Designing a minibinder against deoxyuridine 5'-triphosphate nucleotidohydrolase

The target is deoxyuridine 5'-triphosphate nucleotidohydrolase from Actinomycetota: MPVDHADIPPHGENPTPAPEESSLRIRRQGPVPLPQRAHPDDAGLDLASAEEVVIPPGGRALVDTGLAVALPAGTVGLVCPRSGLAARHGITVLNGPGIVDAGYRGPVKVALHNTDLSESFALHVGDRIAQLVVVPFLAPRLDEVEDLDETVRAGAGFGSSGGFGAGRASTAADETTEG

The starting binder has 67 residues: MLLVVKRRGDKWYVIYENKDGEIKGLVTDDPKLAKFLVDNRADPEKYKDKFIAPMSDEELYELYLKQ

In silico complex, binder last:
Amino acid sequence: MPVDHADIPPHGENPTPAPEESSLRIRRQGPVPLPQRAHPDDAGLDLASAEEVVIPPGGRALVDTGLAVALPAGTVGLVCPRSGLAARHGITVLNGPGIVDAGYRGPVKVALHNTDLSESFALHVGDRIAQLVVVPFLAPRLDEVEDLDETVRAGAGFGSSGGFGAGRASTAADETTEG
Amino acid sequence: MLLVVKRRGDKWYVIYENKDGEIKGLVTDDPKLAKFLVDNRADPEKYKDKFIAPMSDEELYELYLKQ
Repeated sequence: MPVDHADIPPHGENPTPAPEESSLRIRRQGPVPLPQRAHPDDAGLDLASAEEVVIPPGGRALVDTGLAVALPAGTVGLVCPRSGLAARHGITVLNGPGIVDAGYRGPVKVALHNTDLSESFALHVGDRIAQLVVVPFLAPRLDEVEDLDETVRAGAGFGSSGGFGAGRASTAADETTEG
Repeated sequence: MLLVVKRRGDKWYVIYENKDGEIKGLVTDDPKLAKFLVDNRADPEKYKDKFIAPMSDEELYELYLKQ
């Protein structure tokens, strides 16, 4: 019990770990490189394919990365698309972001979707197909209530107050906006 | 309907759904045959005699159904 008050940072609840205090334990089970961040400040670790796959036009494939990970407690892994694959080849992560829980020890796989209706997409072992972003998350207890607080946004969901072309004001009065 | 093509070593595995909704696979050592089917969206059922063999149940499980 000594020193438990003076050395505790103000954010006692599991904040984002400092880079030097966190590690990602990783088991490699395929012929893939260890993940790297392309630039030191990038959030995502590049995930490579451990498989040779051709995805037909409009098709999908679940692709093994050859990796398993042990995420730090209080964090989640997000399997996100790579912008270059999406923009140049129409390849996305079908369930993006894919969720990797901190307790999951199975192989990390990426569900790729080829949105191109004409062109197949070929993957080779070592090709970067996605990125893994590790983030802290909140796991709040549910507190069921009868009513929720009023806010500026509270009753304005979809509809006339916030959208283009919604409501009479946007169709009748604002038709003169440059378009 | 062609679902996916996978390569392991010198073999290509053409995995498809037949007209009865069954998932099947065919094995070839000829990448040109696999590319032809992909490029032309061809029905692999119509080209069975060009392949080395059907995929075994174990191969199909490991390469596709297990996932």

The site centers on a target strand bearing E52, V53 and V54, flanked by acidic E51 and prolines P56 and P57. The binder's first strand pairs with it through backbone hydrogen bonds. All structures and binding effects here are computed estimates that no experiment has tested.

The starting design is the first lead. Its strand residue L2 rests against target P56, while loop residue R41 contacts target P57 and hydrogen-bonds to the backbone of target L117. What does L2→M/R41→T do? Predicted binding is greatly reduced, and the binder cannot be placed reliably. Both proline contacts may suffer, but the replacements cannot be judged separately.

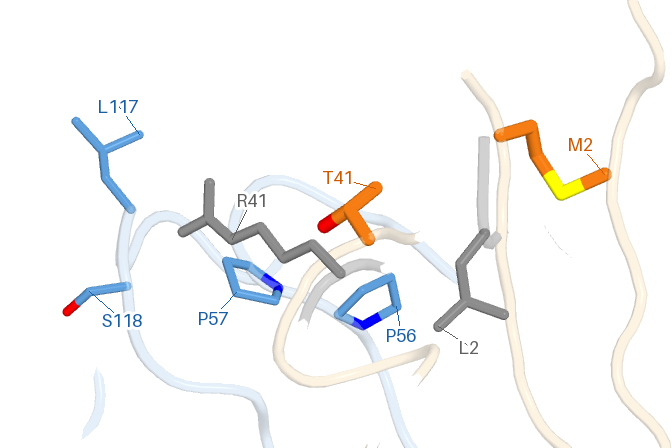
L2→M/R41→T near target P56, P57 and L117, with old side chains gray, new ones orange and target residues blue. Each close-up shows one of several predicted models, with close polar atoms joined by dashes; the discussion ignores those that don't recur across predictions.

The binder's terminal Q67 lies against target L62. How does Q67→V fare? Predicted affinity is lower, with no dependable pose. Valine may lack the reach or polarity this position needs.

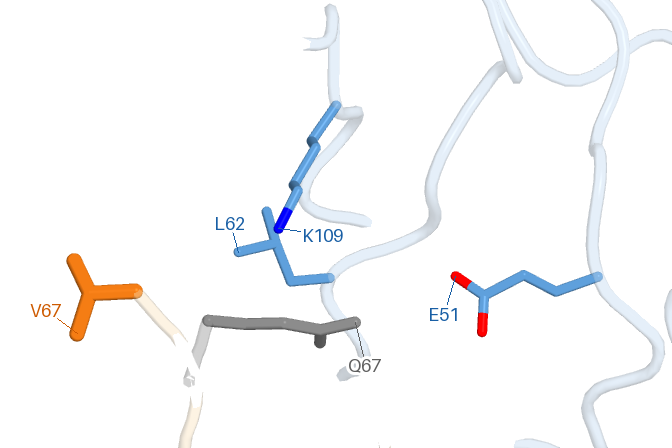
Q67→V, overlaid on the earlier pose, with target E51, L62 and K109.

Binder V4, in the first strand, grazes target V53, V54, P56 and A61, while R41 meets target P57 and L117. What follows from V4→I/R41→H? This candidate is a poorer predicted binder. I4 presses against target V53 and A61, and H41 keeps the proline contact without the hydrogen bond. Either the added bulk or the lost bond could be responsible.

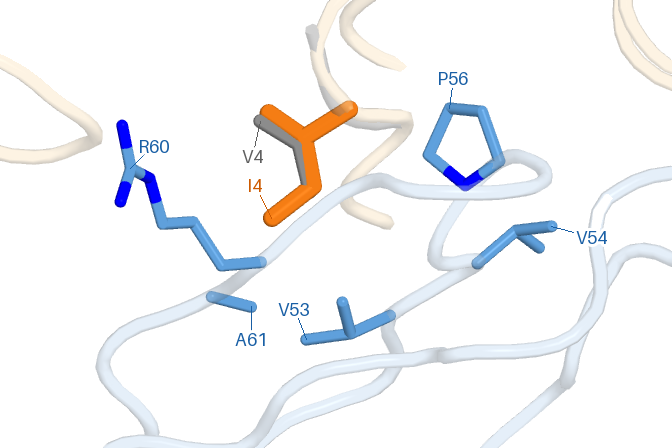
V4→I among target V53, V54, P56 and A61.

On the same binder strand, K6 forms a salt bridge with target E51 and touches V53, and R7 pairs with the backbone of target E52. Binder V38, in the first helix, covers target V54. What happens with K6→Y/R7→N/V38→F? Predicted affinity is much lower, and no clear binding arrangement emerges. Removing positive charges beside two glutamates is a plausible cause, as is crowding by the new rings.

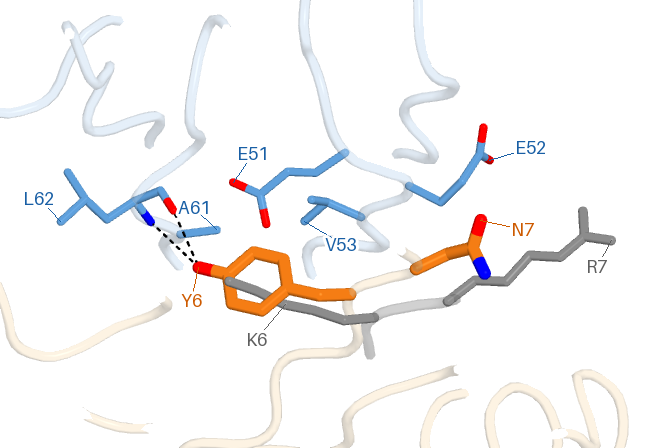
K6→Y/R7→N beside target E51, E52 and V53.

Binder V4 has only light contact with its target neighbors, including V53 and A61. What does V4→F do alone? Predicted binding falls sharply, and the placement becomes uncertain. An aromatic ring probably needs more room than the paired strands leave.

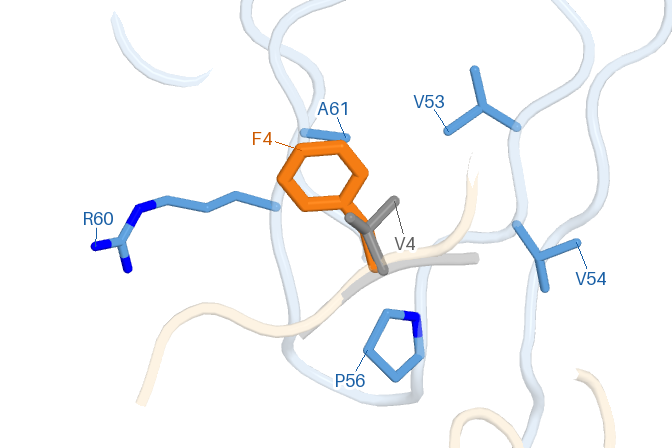
V4→F with target V53, V54, P56 and A61.

How does V4→S fare at that same lightly touching position? Predicted binding is improved, and this candidate becomes the current lead. The binder shifts, and S4 settles against target A61. Binder M1 now meets target G58, and binder L3 lies against target R60 and pairs with its backbone, although binder V5 loses its packing against target V54. The smaller side chain probably lets the strand sit where it can make these additional contacts.

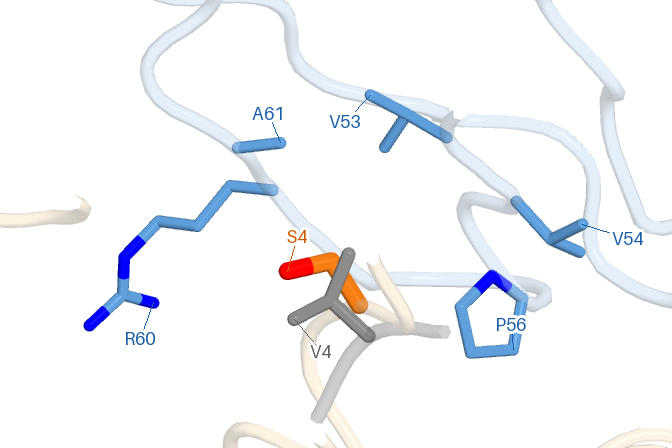
V4→S with target V53, P56, R60 and A61.

In the current lead, R41 touches target P57, and K66, in the terminal loop, makes a backbone hydrogen bond to target K109. What is the effect of R41→Q/K66→R? Predicted affinity is higher, so both replacements are carried forward. Q41 retains the proline contact, while R66 only brushes target L62 and K109. These contacts do not explain the gain.

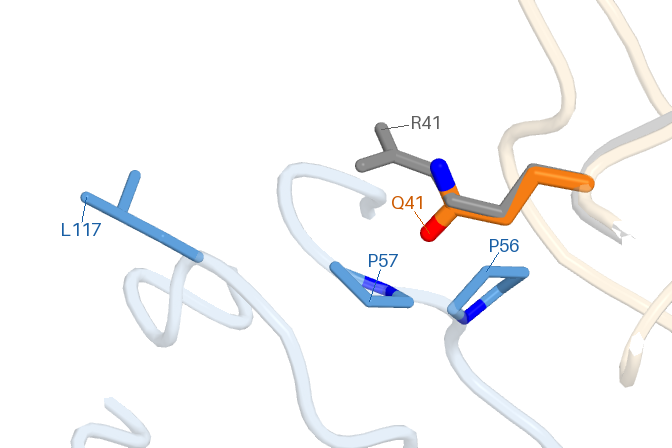
R41→Q near target P56, P57 and L117.

Binder V38 still rests on target V54. What comes of V38→S? Predicted binding is reduced. S38 merely skims target V54, P56 and S120, and binder Q67 loses its hydrogen bond and packing with target K109. A small polar side chain probably covers the target's valine less well.

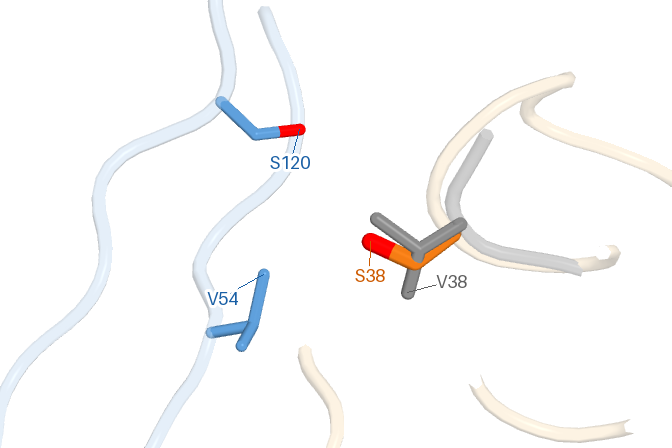
V38→S beside target V54 and S120.

Binder S4 sits against target A61, Q41 meets target P57, and R66 grazes target L62 and K109. How does S4→V/Q41→F/R66→K compare with the current lead? It is a much poorer predicted binder, without a reliable pose. Restoring valine may undo the strand's shift, though the other replacements could contribute.

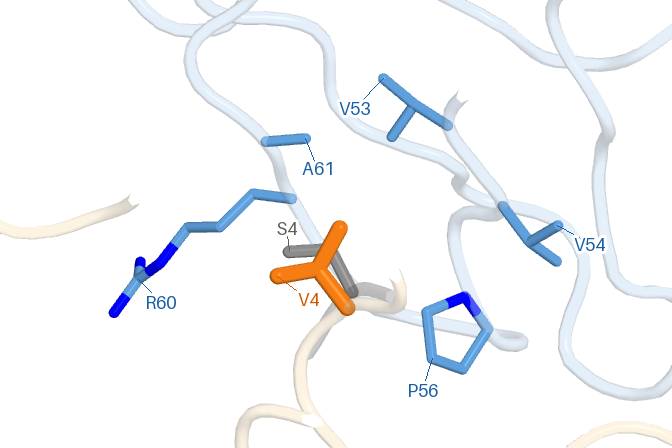
S4→V among target V53, P56, R60 and A61.

In the binder's first strand, L3 contacts target R60 and pairs with its backbone, while R8 forms a salt bridge with target E51. What does L3→N/R8→Y yield? Predicted affinity is lower. N3 keeps both interactions, and Y8 touches and hydrogen-bonds to target E51. Binder R66 and Q67 gain backbone hydrogen bonds to target K109 and Y104, respectively, but M1 leaves target G58 and Q67 leaves target K109. Those losses, together with the salt bridge, may outweigh the new bonds.

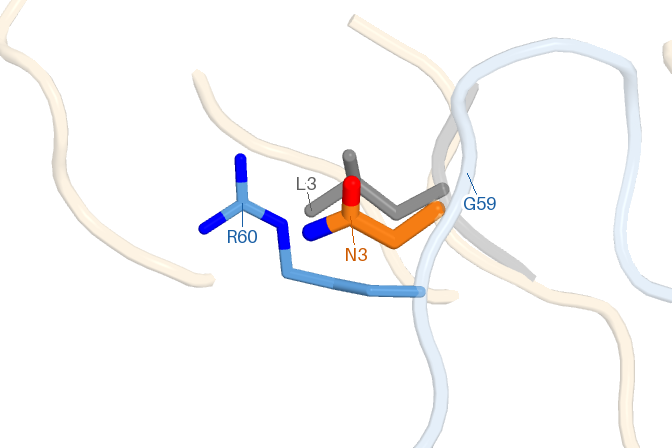
L3→N beside target G59 and R60.

Binder V38 covers target V54, loop residue Y64 hydrogen-bonds to target R60, and R66 lightly touches target L62 and K109. Where does V38→S/Y64→H/R66→H leave the design? Predicted binding is essentially unchanged, and the current lead stays. S38 again makes only faint contact, H64 lies against target R60, and H66 makes a backbone hydrogen bond to target K109, while Q67 loses its own bond there. Since V38→S alone is unfavorable, one or both histidines appear to compensate.

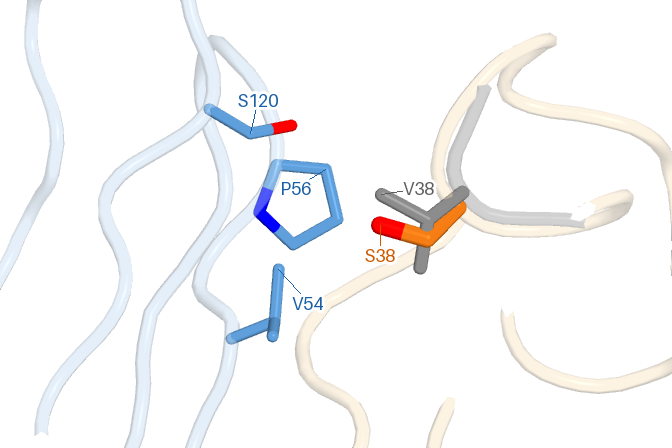
V38→S with target V54, P56 and S120.

Binder V5 pairs with the backbone of target V54. Its neighbor K6 lies along target E51 and V53, forming a salt bridge with the former and a hydrogen bond to the backbone of target L62. What results from V5→M/K6→H? Predicted binding is greatly reduced, and the pose is unresolved. Histidine is shorter than lysine and mostly neutral, so it probably cannot keep this network, and methionine may support the strand less well than valine.

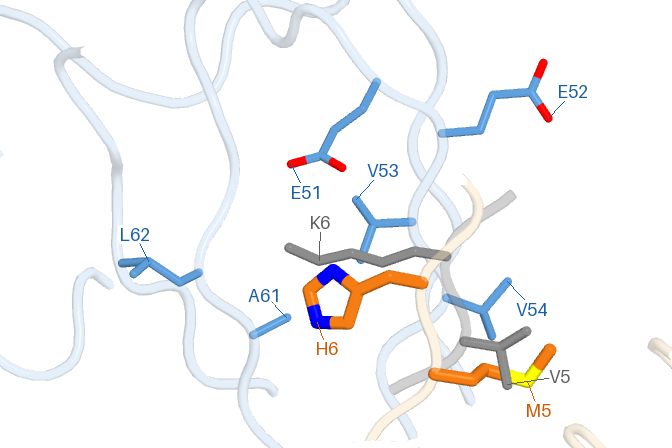
V5→M/K6→H near target E51, V53, V54 and L62.

Binder S4 meets target A61, V5 pairs with target V54, and loop residue L65 brushes target L62. How does S4→L/V5→W/L65→V perform? This candidate has far lower predicted affinity and no trustworthy placement. Two enlarged neighboring side chains may obstruct strand pairing, although neither is tested alone.

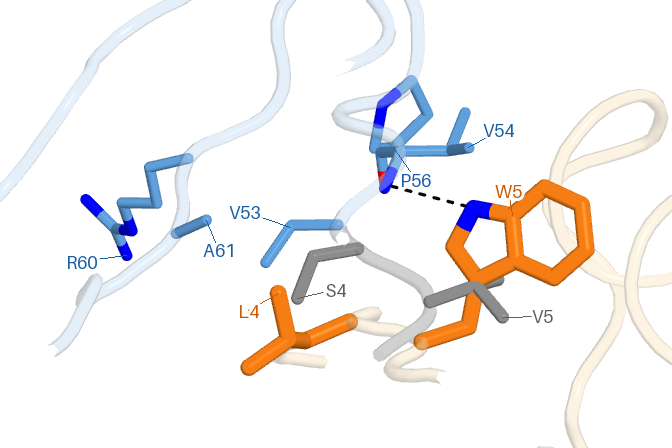
S4→L/V5→W among target V53, V54, P56 and A61.

Binder E62, in the third helix, makes a backbone hydrogen bond to target K109, and S4 rests on target A61. What about S4→D/E62→Y? Predicted binding drops steeply, leaving the binder's position uncertain. Aspartate may bury a charge among largely nonpolar neighbors, but the tyrosine could also be at fault.

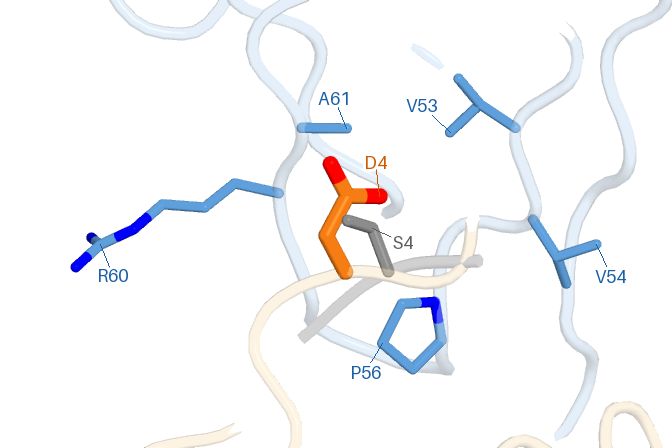
S4→D with target V53, V54, P56 and A61.

Binder L2 lies on target P56, V5 bonds to the backbone of target V54, and L65 grazes target L62. What does L2→K/V5→L/L65→F bring? The result is a much poorer predicted binder with no settled pose. Charged lysine may suit the proline surface poorly, and leucine favors strands less than valine does, but the individual effects are unknown.

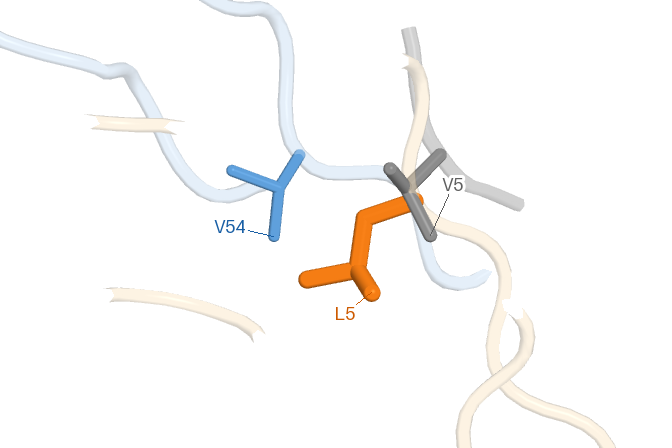
V5→L beside target V54.

Binder E17, in the second strand, has no persistent target contact. In the third helix, E62 bonds through its backbone to target K109, and L63 skims target L62. What follows from E17→Q/E62→A/L63→E? Predicted binding is improved, making this candidate the current lead. Q17 hydrogen-bonds to target R60, A62 keeps the backbone bond, and E63 remains in light contact. Binder L65 now presses against target L62, while Q67 loses its packing against target K109. The new hydrogen bond and the contact between leucines may account for the gain, though no single replacement can be credited.

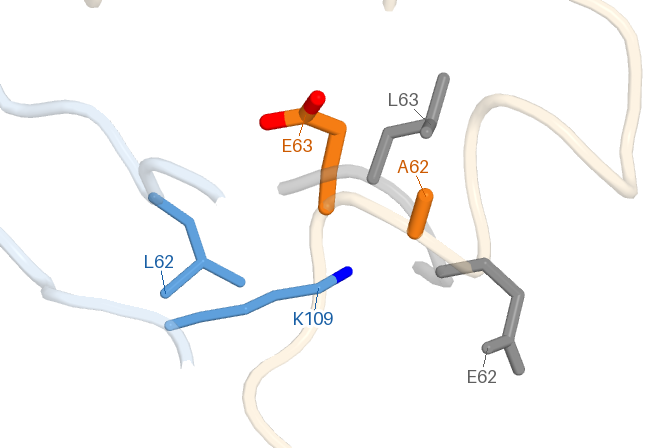
E62→A/L63→E near target L62 and K109.

This last candidate is the best overall and a far better predicted binder than the start, with a confidently modeled interface. It carries V4→S/E17→Q/R41→Q/E62→A/L63→E/K66→R: MLLSVKRRGDKWYVIYQNKDGEIKGLVTDDPKLAKFLVDNQADPEKYKDKFIAPMSDEELYAEYLRQ

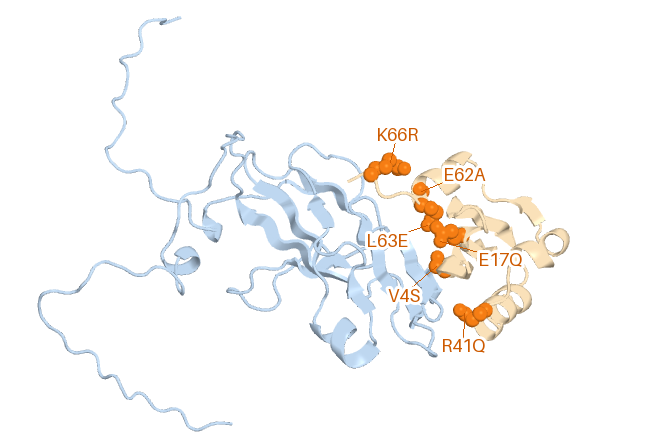
The whole final complex, with the target pale blue, the binder pale orange and side chains that differ from the start as orange spheres.

The predictions favor a binder whose first strand pairs closely with the target, with the backbones of binder L3, V5 and R7 bonded to target R60, V54 and E52. The clearest preference is for a small, uncharged side chain at binder position 4, where serine fits against target A61. They also favor keeping nonpolar L2 on target P56, valine at position 5, and the long, positive K6 beside target E51, though that evidence comes from combined replacements.

Around this strand, the favored design has V38 covering target V54, Q41 on target P57 and Q17 bonded to target R60. In its tail, L65 meets target L62, while Q67 lies against target V100 and Y104 and bonds to the backbone of target K109. The predictions argue against an aromatic ring at position 4, valine at position 67 and an uncompensated serine at position 38. Less directly, they discourage other bulky or charged residues at position 4, larger side chains at position 5, and removing positive charge near target E51.